Biochemist: A leucine amid a stripe of valines and alanines marks this mostly helical site on a CsbD-like protein from Comamonadaceae.

The target sequence is: MNKHQITGAVKNLAGKVQQEAGKLVGNKAQEAKGIHKQVAGKAEKRLGDAKETAKDAKDALKEAELQR

The starting minibinder, 78 residues long, is: SPEYSEEEKAELKALLREIVAQHKERLRERMKGLSPEKQREIRRAFRTRFVEILRRYRDEFPEFADAIDVAIEEVAAD

This is the structural model for those sequences.
């Protein structure tokens, strides 16, 4: 697990909390900011997932090269 | 999903504590000018919702359960 995966998941959670808090006080601007933060958090987690996949692919190629 | 280290656990706990503290402060600011009765109502509703959200995240990320449980206790103590 990398920092983007952890930070993205935590940002997504923070956005959900912000969205629900905005709903409770009737603040649509706060609710919208929460939704935006959730989207940003998901994007950052997807970046972390992609980096992990690229690292795994690089490691697999290096392993195959050593076995030649 | 992969296991996480003790350093990653500590980082997550710190981030969750910061989220709890930030949202408590934001809620306090937004309630200024409301009657004390309304403020108590909103604080109670927020505590219930926040606990529900954290419990859902605990189910989705069971590897983070210890850190999420700490955050739940902090919300419930408020």
């Amino acid at each position: 697990m990398n920092k983007h995966q952890i930070t993205g998941a935590v940002k997504n959670l923070a956005g959900k909390v912000q969205q629900e808090a905005g709903k409770l006080v009737g603040n649509k601007a706060q609710e919208a900011k929460g939704i935006h933060k959730q989207v940003a958090g998901k994007a950052e987690k997807r970046l972390g997932d992609a980096k992990e996949t690229a690292k795994d692919a690089k490691d697999a190629l290096k392993e195959a090269e050593l076995q030649r | 999903s992969p296991e996480y280290s003790e350093e990653e656990k500590a980082e997550l706990k710190a981030l969750l504590r910061e989220i709890v503290a930030q949202h408590k402060e934001r809620l306090r600011e937004r309630m200024k000018g409301l009657s004390p009765e309304k403020q108590r109502e909103i604080r109670r509703a927020f505590r219930t919702r926040f606990v529900e959200i954290l419990r859902r995240y605990r189910d989705e990320f069971p590897e983070f359960a210890d850190a999420i449980d700490v955050a739940i206790e902090e919300v419930a103590a408020d």

How is each replacement in the binder judged?

Structural biologist: Structures and binding effects alike come from a computer model, not from measurement. Each round is compared with the reference, the best design so far.

Biochemist: What comes of alanine 45 to glutamine, phenylalanine 46 to methionine and leucine 54 to histidine, all in helix 2?

Structural biologist: The predicted effect is negative. In the reference, Ala45 touches target Leu24, Phe46 covers target Val17, Ala21 and Leu24, and Leu54 meets target Leu13. The variant cannot be placed reliably. Added polarity may suit this greasy stripe poorly, but no single replacement can be blamed.

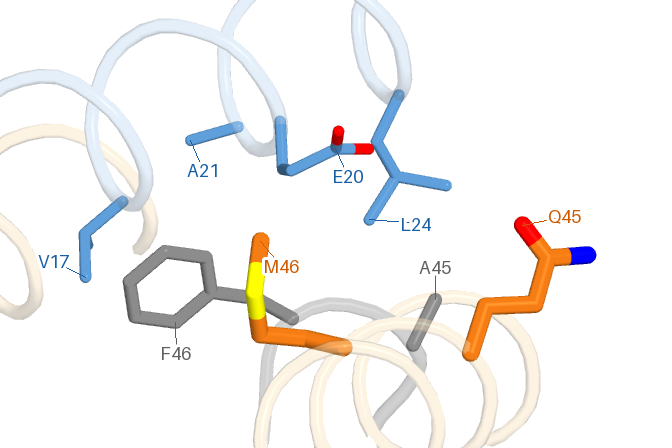
Phenylalanine 46 to methionine and alanine 45 to glutamine, with old side chains gray, new ones orange and target Val17, Glu20, Ala21 and Leu24 blue. Each close-up shows one of several predicted models, with close polar atoms joined by dashes; some don't hold up in repeat predictions, and the text doesn't count them.

Biochemist: And arginine 44 to glutamate, in the same helix?

Structural biologist: The modelled interaction is essentially unchanged, so Arg44 stays. Neither side chain keeps a lasting contact with the target, which probably explains why reversing the charge matters little.

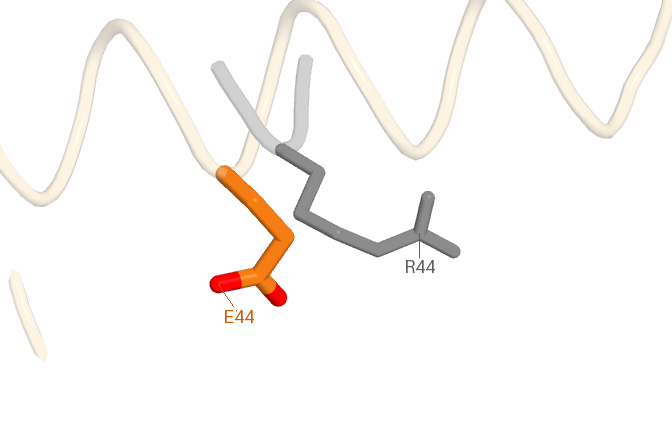
Arginine 44 to glutamate, with no target residue near enough to show.

Biochemist: What about leucine 54 to tryptophan, tyrosine 57 to valine and glutamate 60 to asparagine?

Structural biologist: That is a predicted loss. Leu54 and Tyr57 both lie against target Leu13, and Tyr57 hydrogen-bonds to its backbone and to target Asn12, while Glu60 has no steady partner. A valine side chain cannot make those bonds, though the variant's position is too uncertain to describe new contacts.

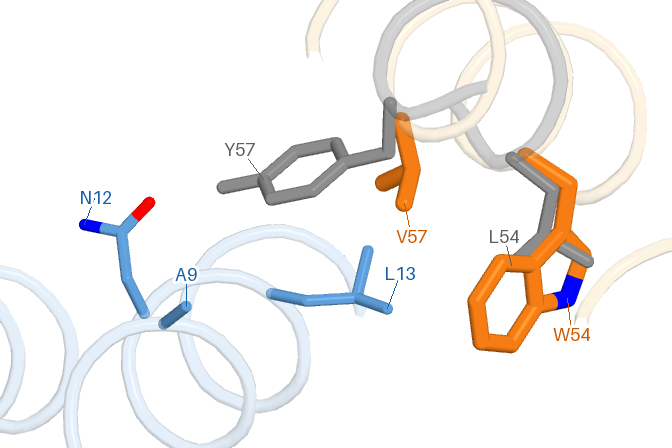
Tyrosine 57 to valine and leucine 54 to tryptophan, overlaid on the earlier pose beside target Ala9, Asn12 and Leu13.

Biochemist: How about histidine 23 to alanine, phenylalanine 50 to methionine and tyrosine 57 to histidine?

Structural biologist: The modelled interaction gets much stronger, and this becomes the reference. His57 keeps contact with target Asn12 and Leu13 and hydrogen-bonds to the target's Lys16 and Ala9 backbone. Met50 meets target Val17 as Phe50 did. In helix 1, Ala23 only grazes that valine and gives up the histidine's contact with target Gln18. Elsewhere, binder Glu60 gains salt bridges to target Lys16 and Lys42. The new polar network may contribute, but the credit belongs to the whole set.

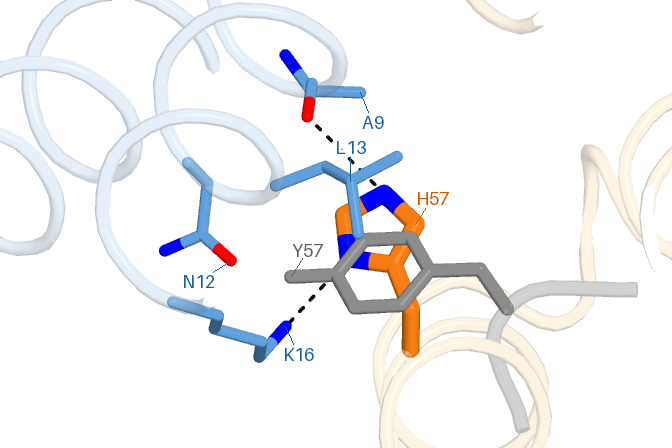
Tyrosine 57 to histidine, with target Ala9, Asn12, Leu13 and Lys16.

Biochemist: From there, what do alanine 23 to aspartate, leucine 54 to tyrosine and glutamate 60 to glutamine do?

Structural biologist: They are expected to hurt badly. No dependable pose emerges, so the reasons are inferred: neutral glutamine cannot keep the salt bridges to target Lys16 and Lys42, aspartate brings charge near target Val17, and tyrosine may crowd target Leu13.

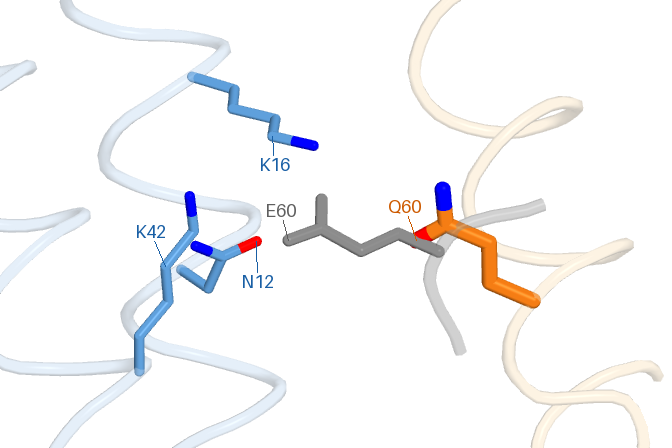
Glutamate 60 to glutamine, with target Asn12, Lys16 and Lys42.

Biochemist: What does leucine 54 to tryptophan do alone?

Structural biologist: It gives a predicted loss. Trp54 still reaches target Leu13, but binder Ile19 loses contact with target Val10. A ring may fit here less well than leucine, which would agree with the histidine and tyrosine rounds too.

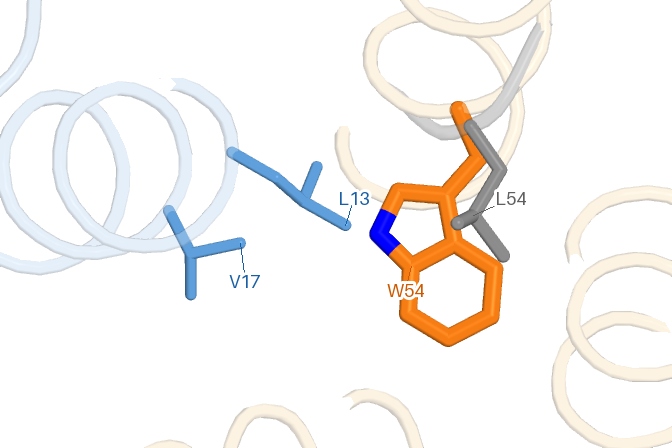
Leucine 54 to tryptophan, with target Leu13 and Val17.

Biochemist: And isoleucine 53 to glutamate, histidine 57 to valine and phenylalanine 64 to tyrosine?

Structural biologist: The predicted effect is strongly negative. In the reference, Ile53 in helix 2 rests on target Lys16, Val17 and Glu20, while Phe64, in a loop, nestles among target Met1, Gln5, Ile6, Ala9 and Lys45. Both positions become more polar, and valine lacks histidine's hydrogen-bonding ring. Any of these could matter, and the variant has no trustworthy placement.

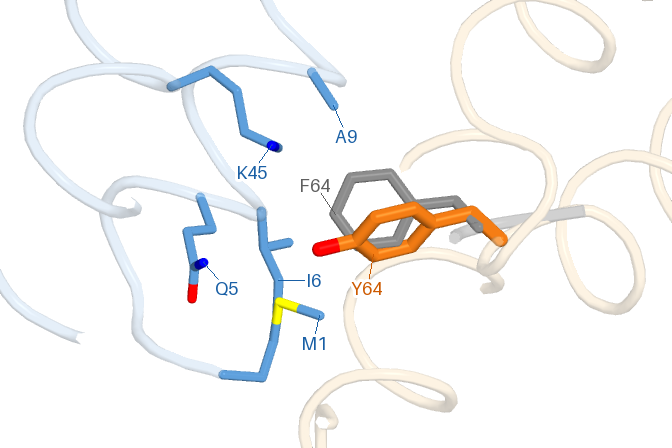
Phenylalanine 64 to tyrosine, overlaid on the earlier pose among target Met1, Gln5, Ile6, Ala9 and Lys45.

Biochemist: Suppose isoleucine 53 to glutamate and histidine 57 to valine come with arginine 30 to asparagine instead?

Structural biologist: The modelled interaction gets weaker than the reference's. In a shifted pose, Glu53 touches target Leu13 and pairs with target Lys16, while Asn30 in helix 1 keeps target Val25 and adds a hydrogen bond to target Asn27. But Val57 retains only target Leu13, and binder Glu60 loses its salt bridges. The new contacts apparently fail to compensate.

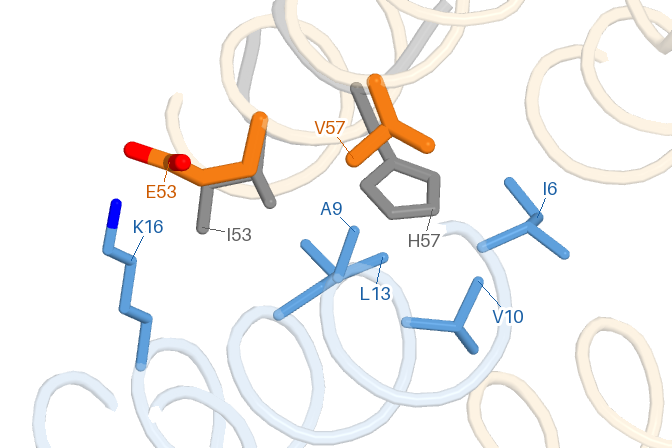
Histidine 57 to valine and isoleucine 53 to glutamate near target Ala9, Leu13 and Lys16, with the old binder overlaid on the new pose.

Biochemist: What about arginine 26 to lysine, in helix 1?

Structural biologist: The predicted effect is neutral, and Arg26 stays. The charge is preserved, and neither residue engages the target consistently in this pose.

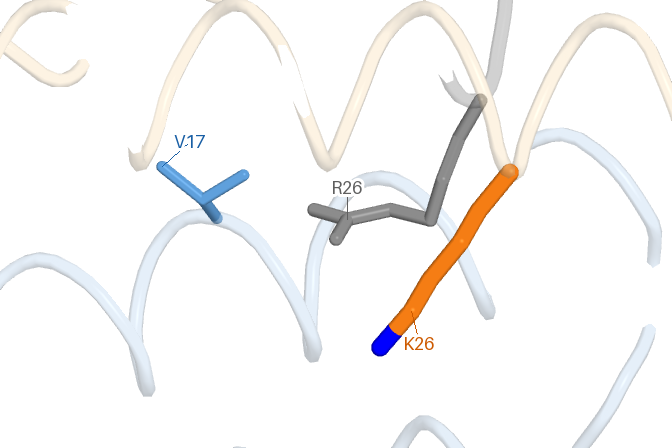
Arginine 26 to lysine, with target Val17.

Biochemist: How do arginine 30 to tyrosine, arginine 49 to glutamate and phenylalanine 64 to leucine fare?

Structural biologist: They bring a large predicted loss. Arg30 touches target Val25, and Arg49 in helix 2 forms a salt bridge with target Glu20, which a glutamate would probably repel. Leucine may also fill Phe64's niche less fully. The model cannot settle on a pose, so these remain inferences.

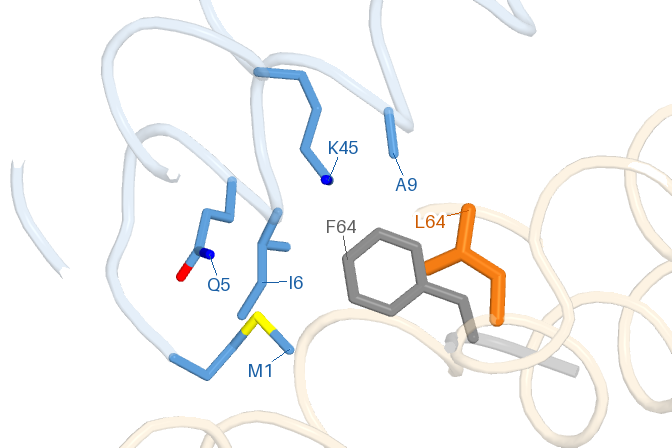
Phenylalanine 64 to leucine, overlaid on the earlier pose among target Met1, Gln5, Ile6, Ala9 and Lys45.

Biochemist: And isoleucine 53 to asparagine by itself?

Structural biologist: Predicted binding stays about level, and the reference stands. Of the isoleucine's target partners, Lys16, Val17 and Glu20, asparagine keeps only Glu20, and the binder sits differently. The contacts don't explain why this costs so little.

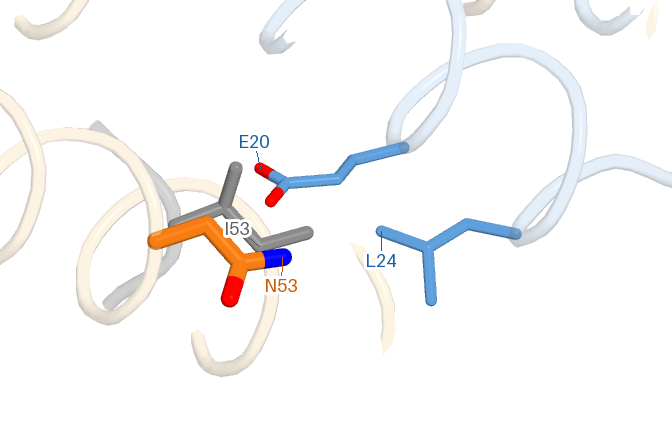
Isoleucine 53 to asparagine near target Glu20 and Leu24, with the old binder overlaid on the new pose.

Biochemist: What follows from arginine 30 to tyrosine, phenylalanine 61 to glutamine and phenylalanine 64 to tryptophan?

Structural biologist: Together they are expected to hurt. Tyr30 adds hydrogen bonds to target Asn27 and Gln30. In the loop, however, Gln61 merely brushes target Lys45, where Phe61 also covered target Ala9 and Asn12. Trp64 meets target Ala9 and Val10 but leaves the rest of the old niche, and binder His57 loses target Ala9 and Asn12. Poorer packing around the loop plausibly outweighs the added bonds.

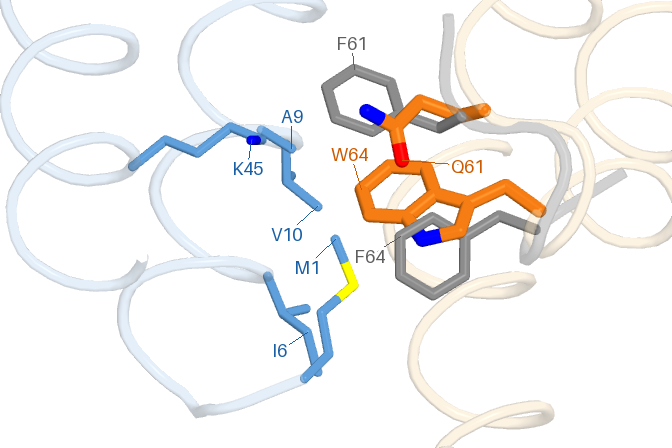
Phenylalanine 64 to tryptophan and phenylalanine 61 to glutamine near target Ala9, Val10 and Lys45, with the old binder overlaid on the new pose.

Biochemist: And alanine 23 to arginine, histidine 57 to asparagine and phenylalanine 64 to leucine?

Structural biologist: The predicted effect is negative. The pose shifts, with Arg23 lying along target Val17 and Gln18 and hydrogen-bonding to target Gln30. Asn57 keeps the target's Leu13 and Lys16 but loses its Ala9 and Asn12, and Leu64 touches only target Val10. Again, thinner coverage around target Ala9 may be the cost.

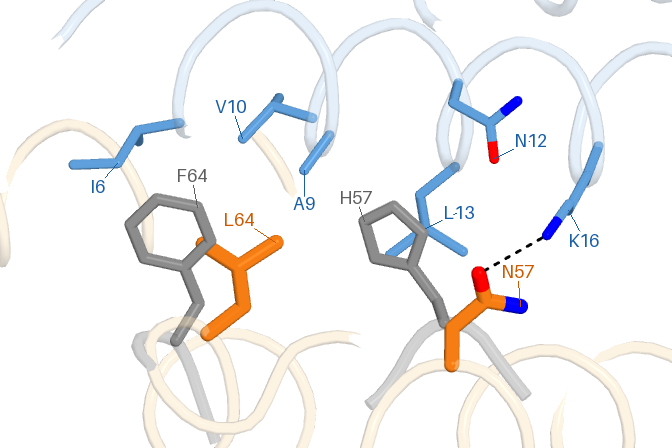
Phenylalanine 64 to leucine and histidine 57 to asparagine near target Ala9, Val10, Leu13 and Lys16, with the old binder overlaid on the new pose.

Biochemist: What about glutamate 8 to aspartate, isoleucine 19 to threonine and histidine 57 to tyrosine?

Structural biologist: This is a predicted gain and the new reference. In helix 1, Asp8 trades contacts with target Met1 and Ile6 for a salt bridge with target Lys3. The smaller Thr19 keeps the target's Ala14 and Val17 but releases its Val10 and Leu13, and in the shifted pose binder Leu12 and Leu16 reach that Val10. Tyr57 again hydrogen-bonds to target Asn12 and rests on target Leu13. Binder Glu60 loses its salt bridges, so neither they nor His57 appear essential.

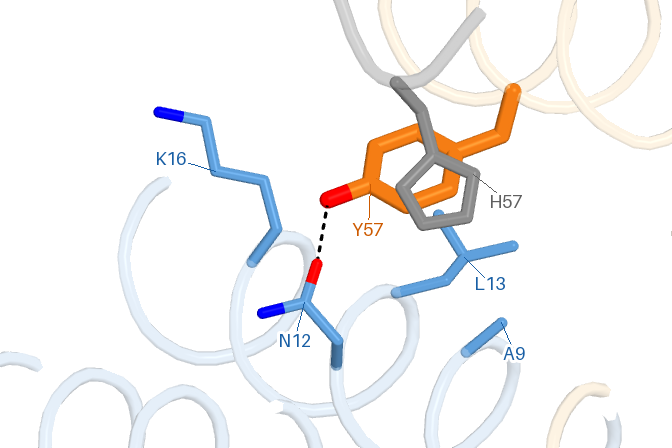
Histidine 57 to tyrosine, with target Ala9, Asn12, Leu13 and Lys16.

Biochemist: What does alanine 67 to valine do, in helix 3?

Structural biologist: It is expected to help, and it joins the reference. Ala67 has no lasting contact, whereas Val67 reaches target Val10. Binder Leu12 also picks up target Thr7, although Arg30 loses a hydrogen bond to the backbone of target Val25. The branched side chain probably improves the nonpolar cover over target Val10.

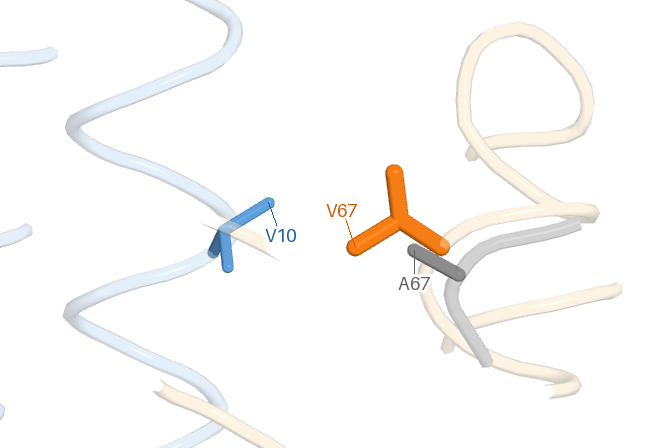
Alanine 67 to valine, with target Val10.

Biochemist: And proline 2 to serine, aspartate 8 to glutamate and threonine 19 to isoleucine?

Structural biologist: The modelled interaction gets much weaker. Ser2, in the opening loop, hydrogen-bonds to the backbone of target Met1, where proline had no steady contact. But Glu8 loses the salt bridge to target Lys3 and only skims target Ile6. Ile19 keeps target Ala14 and Val17, yet binder Leu15 and Leu16 lose that alanine, and Leu12 loses target Thr7. The shorter residues at 8 and 19 may seat helix 1 better, though neither is tested alone.

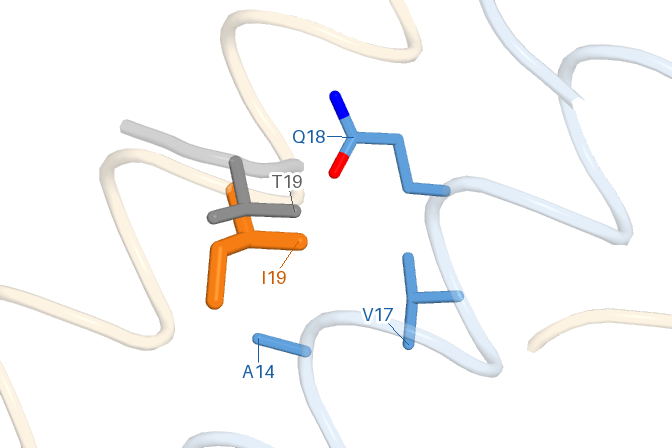
Threonine 19 to isoleucine, with target Ala14, Val17 and Gln18.

Biochemist: Which design comes out best overall?

Structural biologist: The one carrying glutamate 8 to aspartate, isoleucine 19 to threonine, histidine 23 to alanine, phenylalanine 50 to methionine and alanine 67 to valine, with Tyr57 restored. It shows a large predicted gain over the start, and its interface is modelled with confidence.

Its sequence is: SPEYSEEDKAELKALLRETVAQAKERLRERMKGLSPEKQREIRRAFRTRMVEILRRYRDEFPEFADVIDVAIEEVAAD

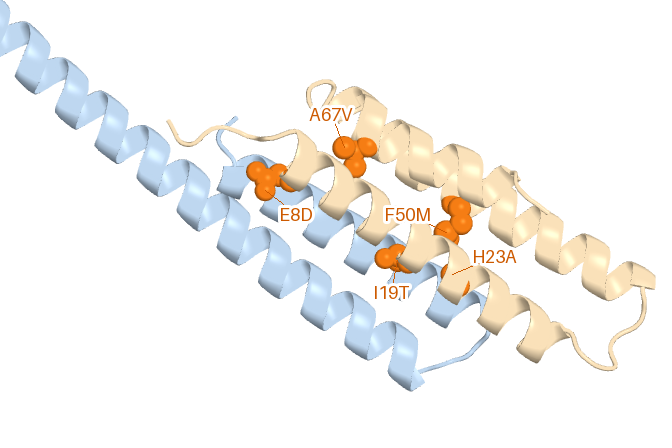
The whole final complex, with the target pale blue, the binder pale orange and side chains that differ from the start as orange spheres.

Biochemist: So what does this target want from a binder?

Structural biologist: The predictions favor nonpolar cover along its helical stripe. Binder Leu12, Leu16, Phe64 and Val67 surround target Val10, with Val67 the only gain traced to a single replacement. Leu54, Tyr57 and Ile68 meet target Leu13, Phe61 and Phe64 cover target Ala9, and Met50 and Phe46 continue to target Ala21 and Leu24. Compact residues at binder positions 19 and 23 seem to suit, as does a hydrogen-bonding ring, tyrosine or histidine, at 57. At the edges, complementary charges pair Asp8 with target Lys3 and Arg49 with target Glu20.

The clearest thing to avoid is tryptophan at binder position 54. On the weaker evidence of combined replacements, the predictions also disfavor other rings there, valine or asparagine at 57, a negative charge at 49, and giving up either loop phenylalanine.